The starting design is an antibody Fv directed at a DUF7660 domain-containing protein from a Chitinophagaceae bacterium.

Target: MQFPDTNNINSRESFIEFIELLHADLNQNKEKWENSTLETFLETLAQYAKDIQGYYDYSTPGINADTPSWKVFADMLIGASVYE

Starting design: VH: EVQLQESGPSLVKPSQTLSLTCSVTGDSRARNFLSWIRKFPGNKLEYMGYIWLRESTFYHPSLKSRISITRDTSKNQHYLQLSSVTTEDTATYYCANLIHDYWGEGTLVTVSA VL: DIVLTQSPATLSVTPGDSVSLSCRASQSNDYVFHWYQQKSHESPRLLIKYASELESGIPSRFSGSGSGTDFTLSINSVETEDFGMYFCQQGYENLLTFGGGTKLEIK

Numbering runs sequentially along each chain, and antibody residues are marked heavy or light. Heavy CDR-H2 lies against target Tyr48, Tyr55, Val82 and Tyr83, CDR-H1 reaches target Glu84, and CDR-H3 covers target Gly54, Tyr55 and Tyr58. The light chain meets target Asp57, Tyr58, Pro61 and Gly62.

All structures and binding outcomes here are computed predictions, with none measured experimentally. Each mutant is compared with the parent, the best design up to that point.

Heavy His100, in CDR-H3, only grazes target Asp51 and Tyr83. What does p.His100Phe do?

Result: It is predicted to strengthen binding and is carried forward. Phe100 rests against target Asp51, so the larger, less polar ring probably fills this space better.

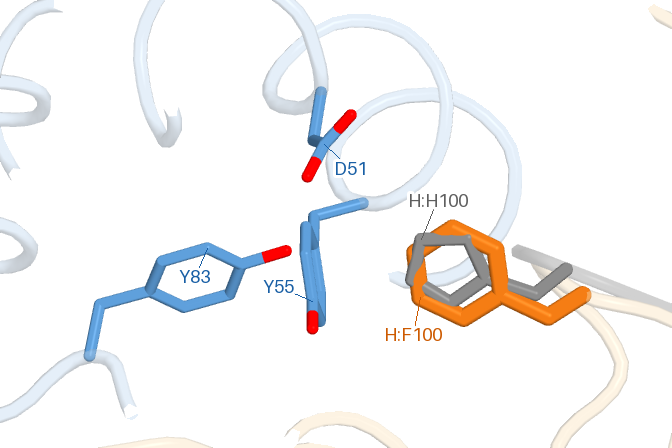
Heavy p.His100Phe beside target Asp51, Tyr55 and Tyr83, with the old side chain gray, the new one orange and target residues blue. Here and below, any dashes link polar atoms that lie close in one sampled model; the text follows the consensus of the predictions, so the two can differ.

Heavy Phe33, in CDR-H1, touches target Tyr58. Heavy Arg54, in CDR-H2, contacts target Phe3 and Val82, salt-bridges to Asp25 and hydrogen-bonds to Ser81. How do p.Phe33Arg and p.Arg54Phe fare together?

Result: The pair is expected to hurt badly, and the parent stays. The mutant cannot be placed reliably on the target. Putting a charge among aromatic rings or removing polar bonds could each be responsible.

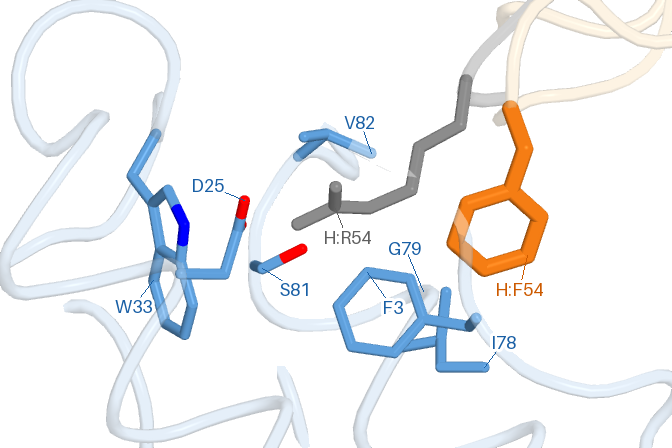
Heavy p.Arg54Phe, laid onto the parent's pose, near target Phe3, Asp25, Ser81 and Val82.

Light Gly91, in CDR-L3, brushes target Pro61. What follows from p.Gly91Asn?

Result: This is expected to help, and the mutant becomes the parent. Asn91 leans on target Pro61 and hydrogen-bonds to the backbone of Asp57 and Tyr58. These bonds, impossible for a side chain as minimal as glycine's, likely outweigh heavy Ser28 loosening from target Glu84.

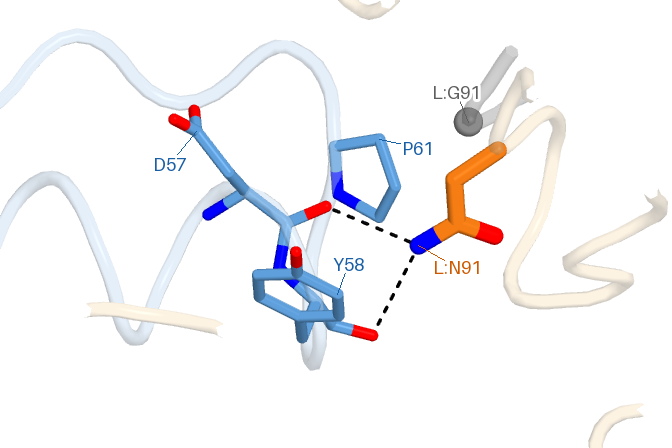
Light p.Gly91Asn with target Asp57, Tyr58 and Pro61.

Light Tyr92, also in CDR-L3, has no lasting contact with the target. What is the effect of p.Tyr92Gly?

Result: Predicted binding strengthens, and the substitution is kept. Gly92 makes no contact either, but light Tyr31 now reaches target Pro61, while light Asn94 loses a hydrogen bond to the backbone of target Ser59. The benefit may be indirect, through resettling of the loops.

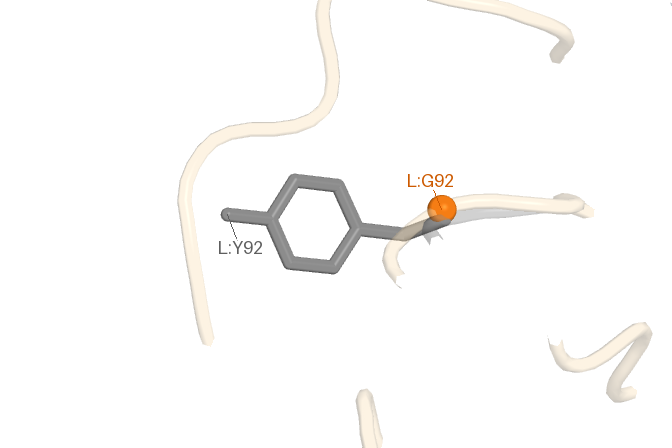
Light p.Tyr92Gly, with no target residue near enough to draw.

Heavy Ser28, in CDR-H1, skims target Glu84, and light Leu96, in CDR-L3, lies against target Tyr58. What happens with p.Ser28Asn and p.Leu96Phe?

Result: Together they are predicted to weaken binding and are dropped. Asn28 sits against target Glu84 and Phe96 still touches Tyr58. However, light Asn91 loses its bond to the Tyr58 backbone, and heavy Tyr50 and Trp52 leave target Ser59 and Tyr83, respectively. Crowding by the new ring is plausible, though neither substitution is tested alone.

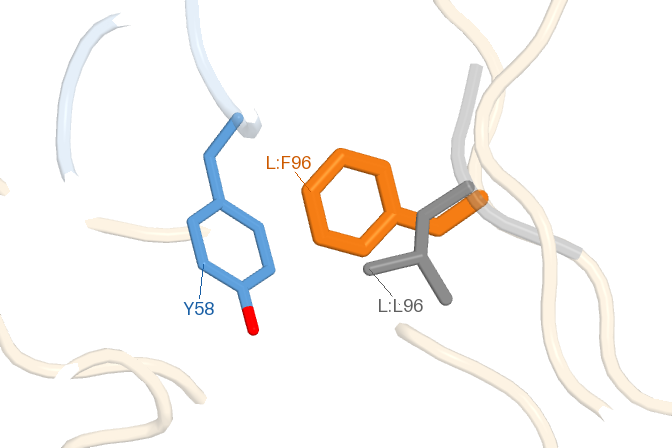
Light p.Leu96Phe next to target Tyr58.

Heavy Tyr50, in CDR-H2, rests on target Ser59. How does removing its hydroxyl with p.Tyr50Phe play out?

Result: It is predicted to weaken binding greatly, so Tyr50 stays. Phe50 holds no stable contact. Heavy Phe33 and Leu98 lose, respectively, their packing and backbone hydrogen bond with target Tyr58, and heavy Trp52 leaves target Tyr83. The hydroxyl seems to help organize this region, although it shows no hydrogen bond to the target.

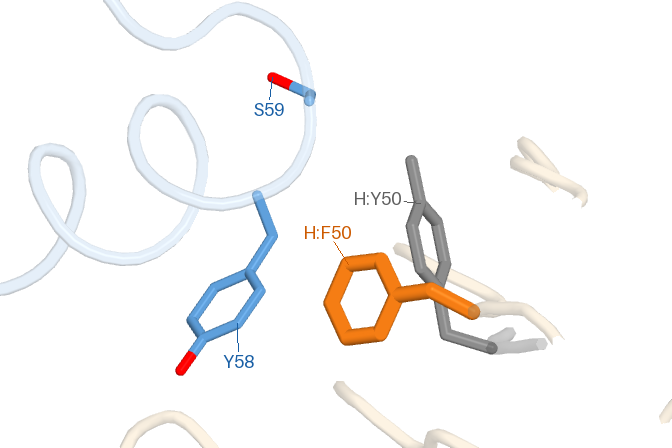
Heavy p.Tyr50Phe near target Tyr58 and Ser59.

Heavy Phe58, in CDR-H2, has no regular target contact, while light Leu96 touches target Tyr58. What comes of p.Phe58Tyr with p.Leu96Val?

Result: The combination is expected to help, and both are retained. Heavy Tyr58 stays off the target. Val96 still touches target Tyr58, which gains packing from heavy Tyr47 and light Asn91 and a hydrogen bond from light Gln89. Its bonds with heavy Leu98 and light Asn91 go, as does the contact of heavy Ile99 with target Tyr55. The smaller valine may let the target ring settle between the chains, but credit cannot be divided.

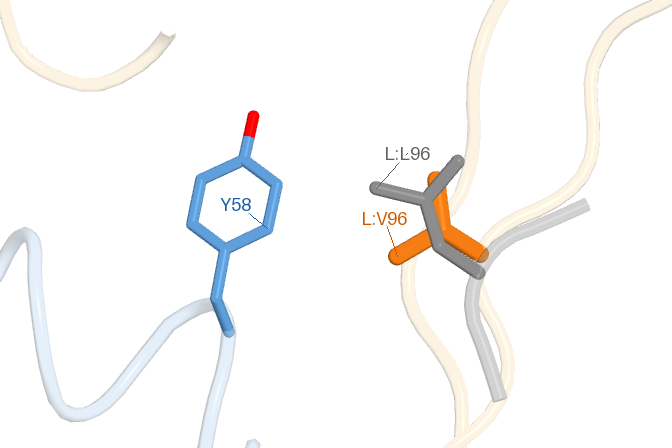
Light p.Leu96Val beside target Tyr58.

Heavy Arg29, in CDR-H1, salt-bridges to target Asp51 and touches Tyr83. Light Tyr50, in CDR-L2, lies against target Asp57 and hydrogen-bonds to it. What do p.Arg29Tyr and p.Tyr50His do?

Result: Weaker binding is predicted, and neither is kept. His50 preserves both interactions with target Asp57. Tyr29 contacts target Gln47, Tyr83 and Glu84, and heavy Arg31 gains a bond to the Glu84 backbone. The missing salt bridge is a possible cause, though His50 may contribute.

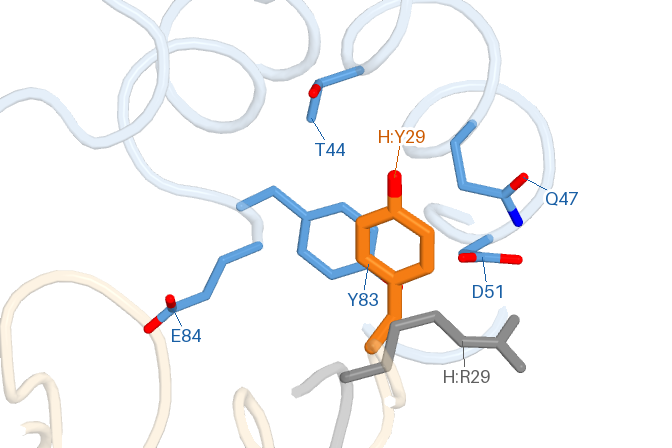
Heavy p.Arg29Tyr among target Gln47, Asp51, Tyr83 and Glu84.

Heavy Leu34, in CDR-H1, makes no persistent target contact. Heavy Leu53, in CDR-H2, nestles among target Tyr48, Gly79, Val82 and Tyr83. How does the mutant with p.Leu34Ile and p.Leu53Phe compare?

Result: It is predicted to strengthen binding and becomes the parent. Ile34 remains off the target, while Phe53 keeps the leucine's partners and adds target Tyr55. Heavy Asn32, Phe33 and Arg54 pick up target Glu84, Tyr55 and Ile78, respectively. Heavy Arg29 loses its salt bridge, and heavy Tyr50 and Trp52 leave target Ser59 and Tyr48. A ring plausibly suits this tyrosine-lined patch, but Ile34 may share the credit.

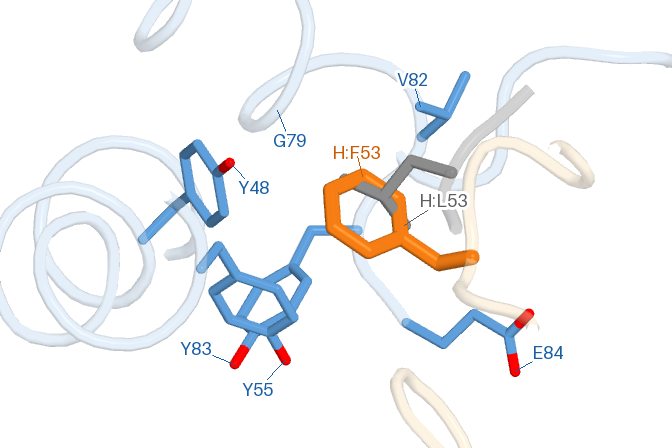
Heavy p.Leu53Phe among target Tyr48, Tyr55, Gly79, Val82 and Tyr83.

Heavy Thr57, in CDR-H2, has no consistent target contact, and light Val32, in CDR-L1, touches target Asp57. What is the outcome of p.Thr57Ile with p.Val32Leu?

Result: The pair is expected to hurt and is set aside. Ile57 stays off the target and Leu32 still touches Asp57, so the contacts offer no explanation.

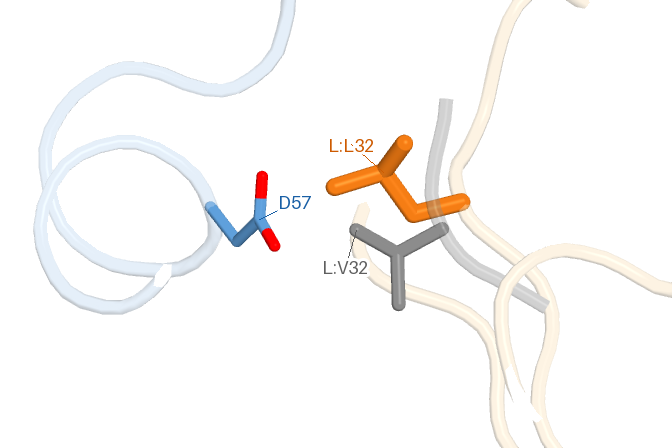
Light p.Val32Leu beside target Asp57.

With light Val32 still against target Asp57 in the parent, what does p.Val32Leu do alone?

Result: Predicted binding is about the same, and the parent stands. Leu32 adds target Pro61 while light Tyr31 lets go of it, apparently an even trade. This points to heavy p.Thr57Ile, alone or in combination, as the previous mutant's problem.

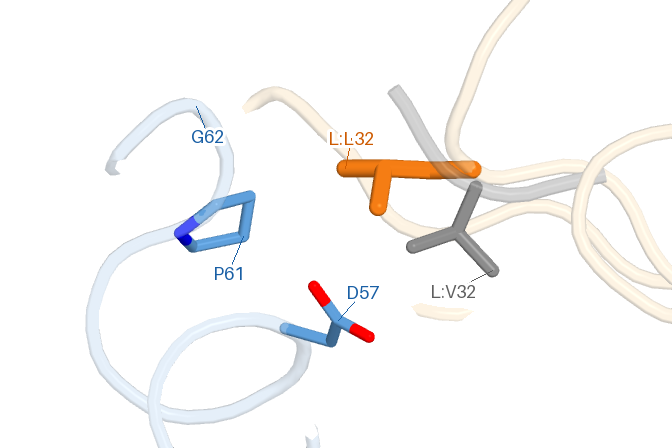
Light p.Val32Leu with target Asp57, Pro61 and Gly62.

Heavy Arg54 now touches only target Ile78, and light Val32 touches target Asp57. What if p.Arg54Leu accompanies p.Val32Leu?

Result: Little change is expected, and neither is adopted. Leu54 keeps target Ile78, and Leu32 meets Asp57 and Pro61. Heavy Arg29 regains its salt bridge to target Asp51, while heavy Asn32 slips from target Glu84. The charge at heavy position 54 seems dispensable in this parent.

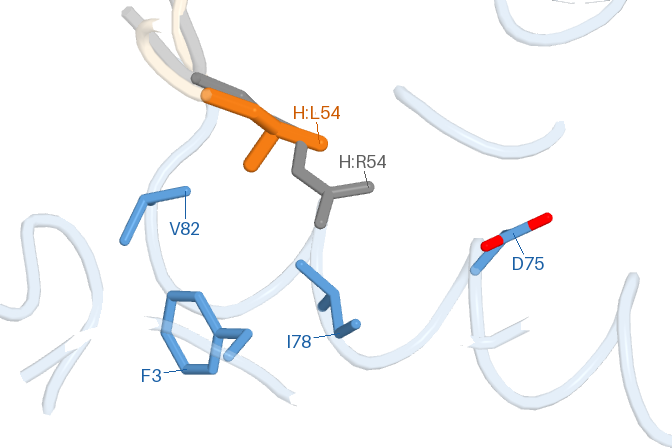
Heavy p.Arg54Leu near target Phe3, Asp75, Ile78 and Val82.

Heavy Ile99, in CDR-H3, sits across target Gly54, Tyr55 and Tyr58. How does p.Ile99Met fare?

Result: It is predicted to weaken binding, so Ile99 remains. Met99 only grazes target Gly54. Heavy Leu98 takes up contacts along this helix, but heavy Arg54, heavy Phe100 and light Gln89 lose target Ile78, Asp51 and Tyr58, respectively. Compact, branched isoleucine probably fits the hollow over the glycine better than flexible methionine.

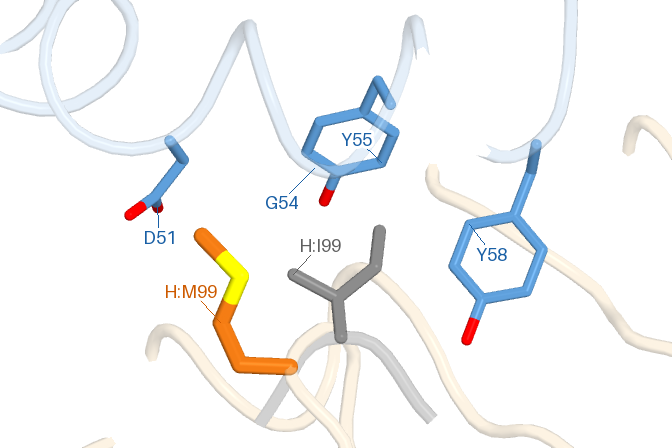
Heavy p.Ile99Met with target Asp51, Gly54, Tyr55 and Tyr58.

Heavy Arg29 now lies along target Gln47 and hydrogen-bonds to it. What does p.Arg29Phe bring?

Result: It is expected to hurt severely and is discarded. No dependable bound arrangement emerges. Together with the earlier tyrosine mutant, this suggests that the site favors a long, charged hydrogen-bond donor over a ring.

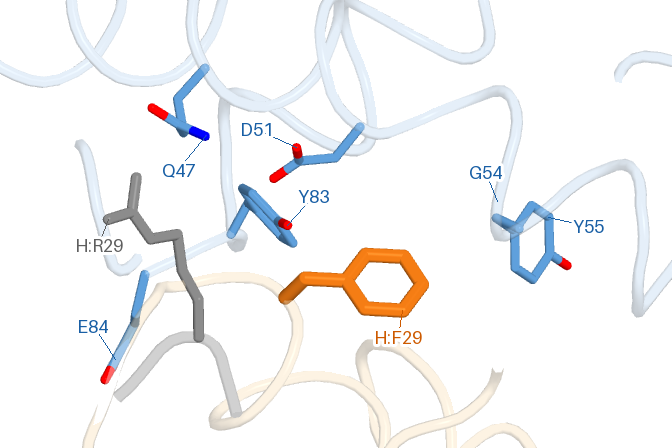
Heavy p.Arg29Phe near target Gln47, Asp51, Tyr83 and Glu84.

In CDR-L1, light Asp30 has no sustained target contact and light Val32 touches target Asp57. What results from p.Asp30Glu with p.Val32Leu?

Result: Predicted binding is essentially unchanged, and the parent is retained. Glu30 stays off the target and Leu32 keeps Asp57, as might be expected of conservative substitutions.

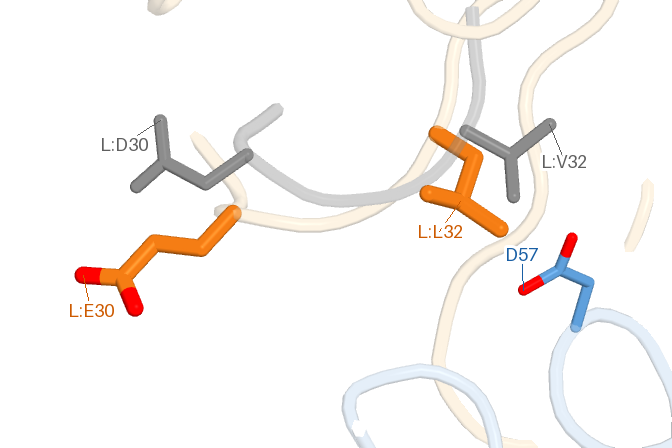
Light p.Val32Leu and p.Asp30Glu with target Asp57.

The best design carries heavy p.Leu34Ile, p.Leu53Phe, p.Phe58Tyr and p.His100Phe, with light p.Gly91Asn, p.Tyr92Gly and p.Leu96Val. It is predicted to bind far more strongly than the starting design, with a confidently modelled interface.

Final design: VH: EVQLQESGPSLVKPSQTLSLTCSVTGDSRARNFISWIRKFPGNKLEYMGYIWFRESTYYHPSLKSRISITRDTSKNQHYLQLSSVTTEDTATYYCANLIFDYWGEGTLVTVSA VL: DIVLTQSPATLSVTPGDSVSLSCRASQSNDYVFHWYQQKSHESPRLLIKYASELESGIPSRFSGSGSGTDFTLSINSVETEDFGMYFCQQNGENLVTFGGGTKLEIK

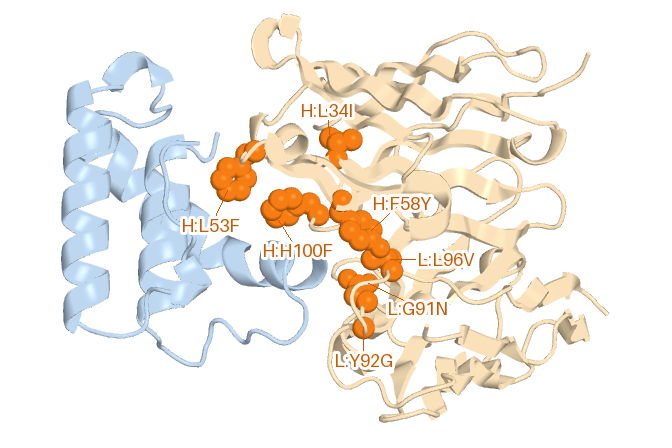
The final complex, with the target pale blue, the binder pale orange and side chains that differ from the start as orange spheres.

The predictions favor a binder that encloses target Tyr55 and Tyr58. Heavy Phe33, Tyr50 and Trp52 supply rings, heavy Leu98 and Ile99 and light Val96 supply branched nonpolar side chains, and light Gln89 adds a hydrogen bond. The best design also has phenylalanine at heavy 53, by target Tyr48, Val82 and Tyr83, and at heavy 100, against target Asp51.

Around this core, they favor polar partners: heavy Arg29 for target Gln47, heavy Arg31 and framework Arg71 for Glu84, and light Tyr50 and Asn91 for Asp57 and its backbone. A small residue suits light 92, and leucine is tolerated at light 32 and heavy 54.

They argue against removing the heavy Tyr50 hydroxyl, putting a ring at heavy 29 or using methionine at heavy 99. Arginine at heavy 33, isoleucine at heavy 57 and phenylalanine at light 96 are also suspect, though each is tested only alongside another substitution.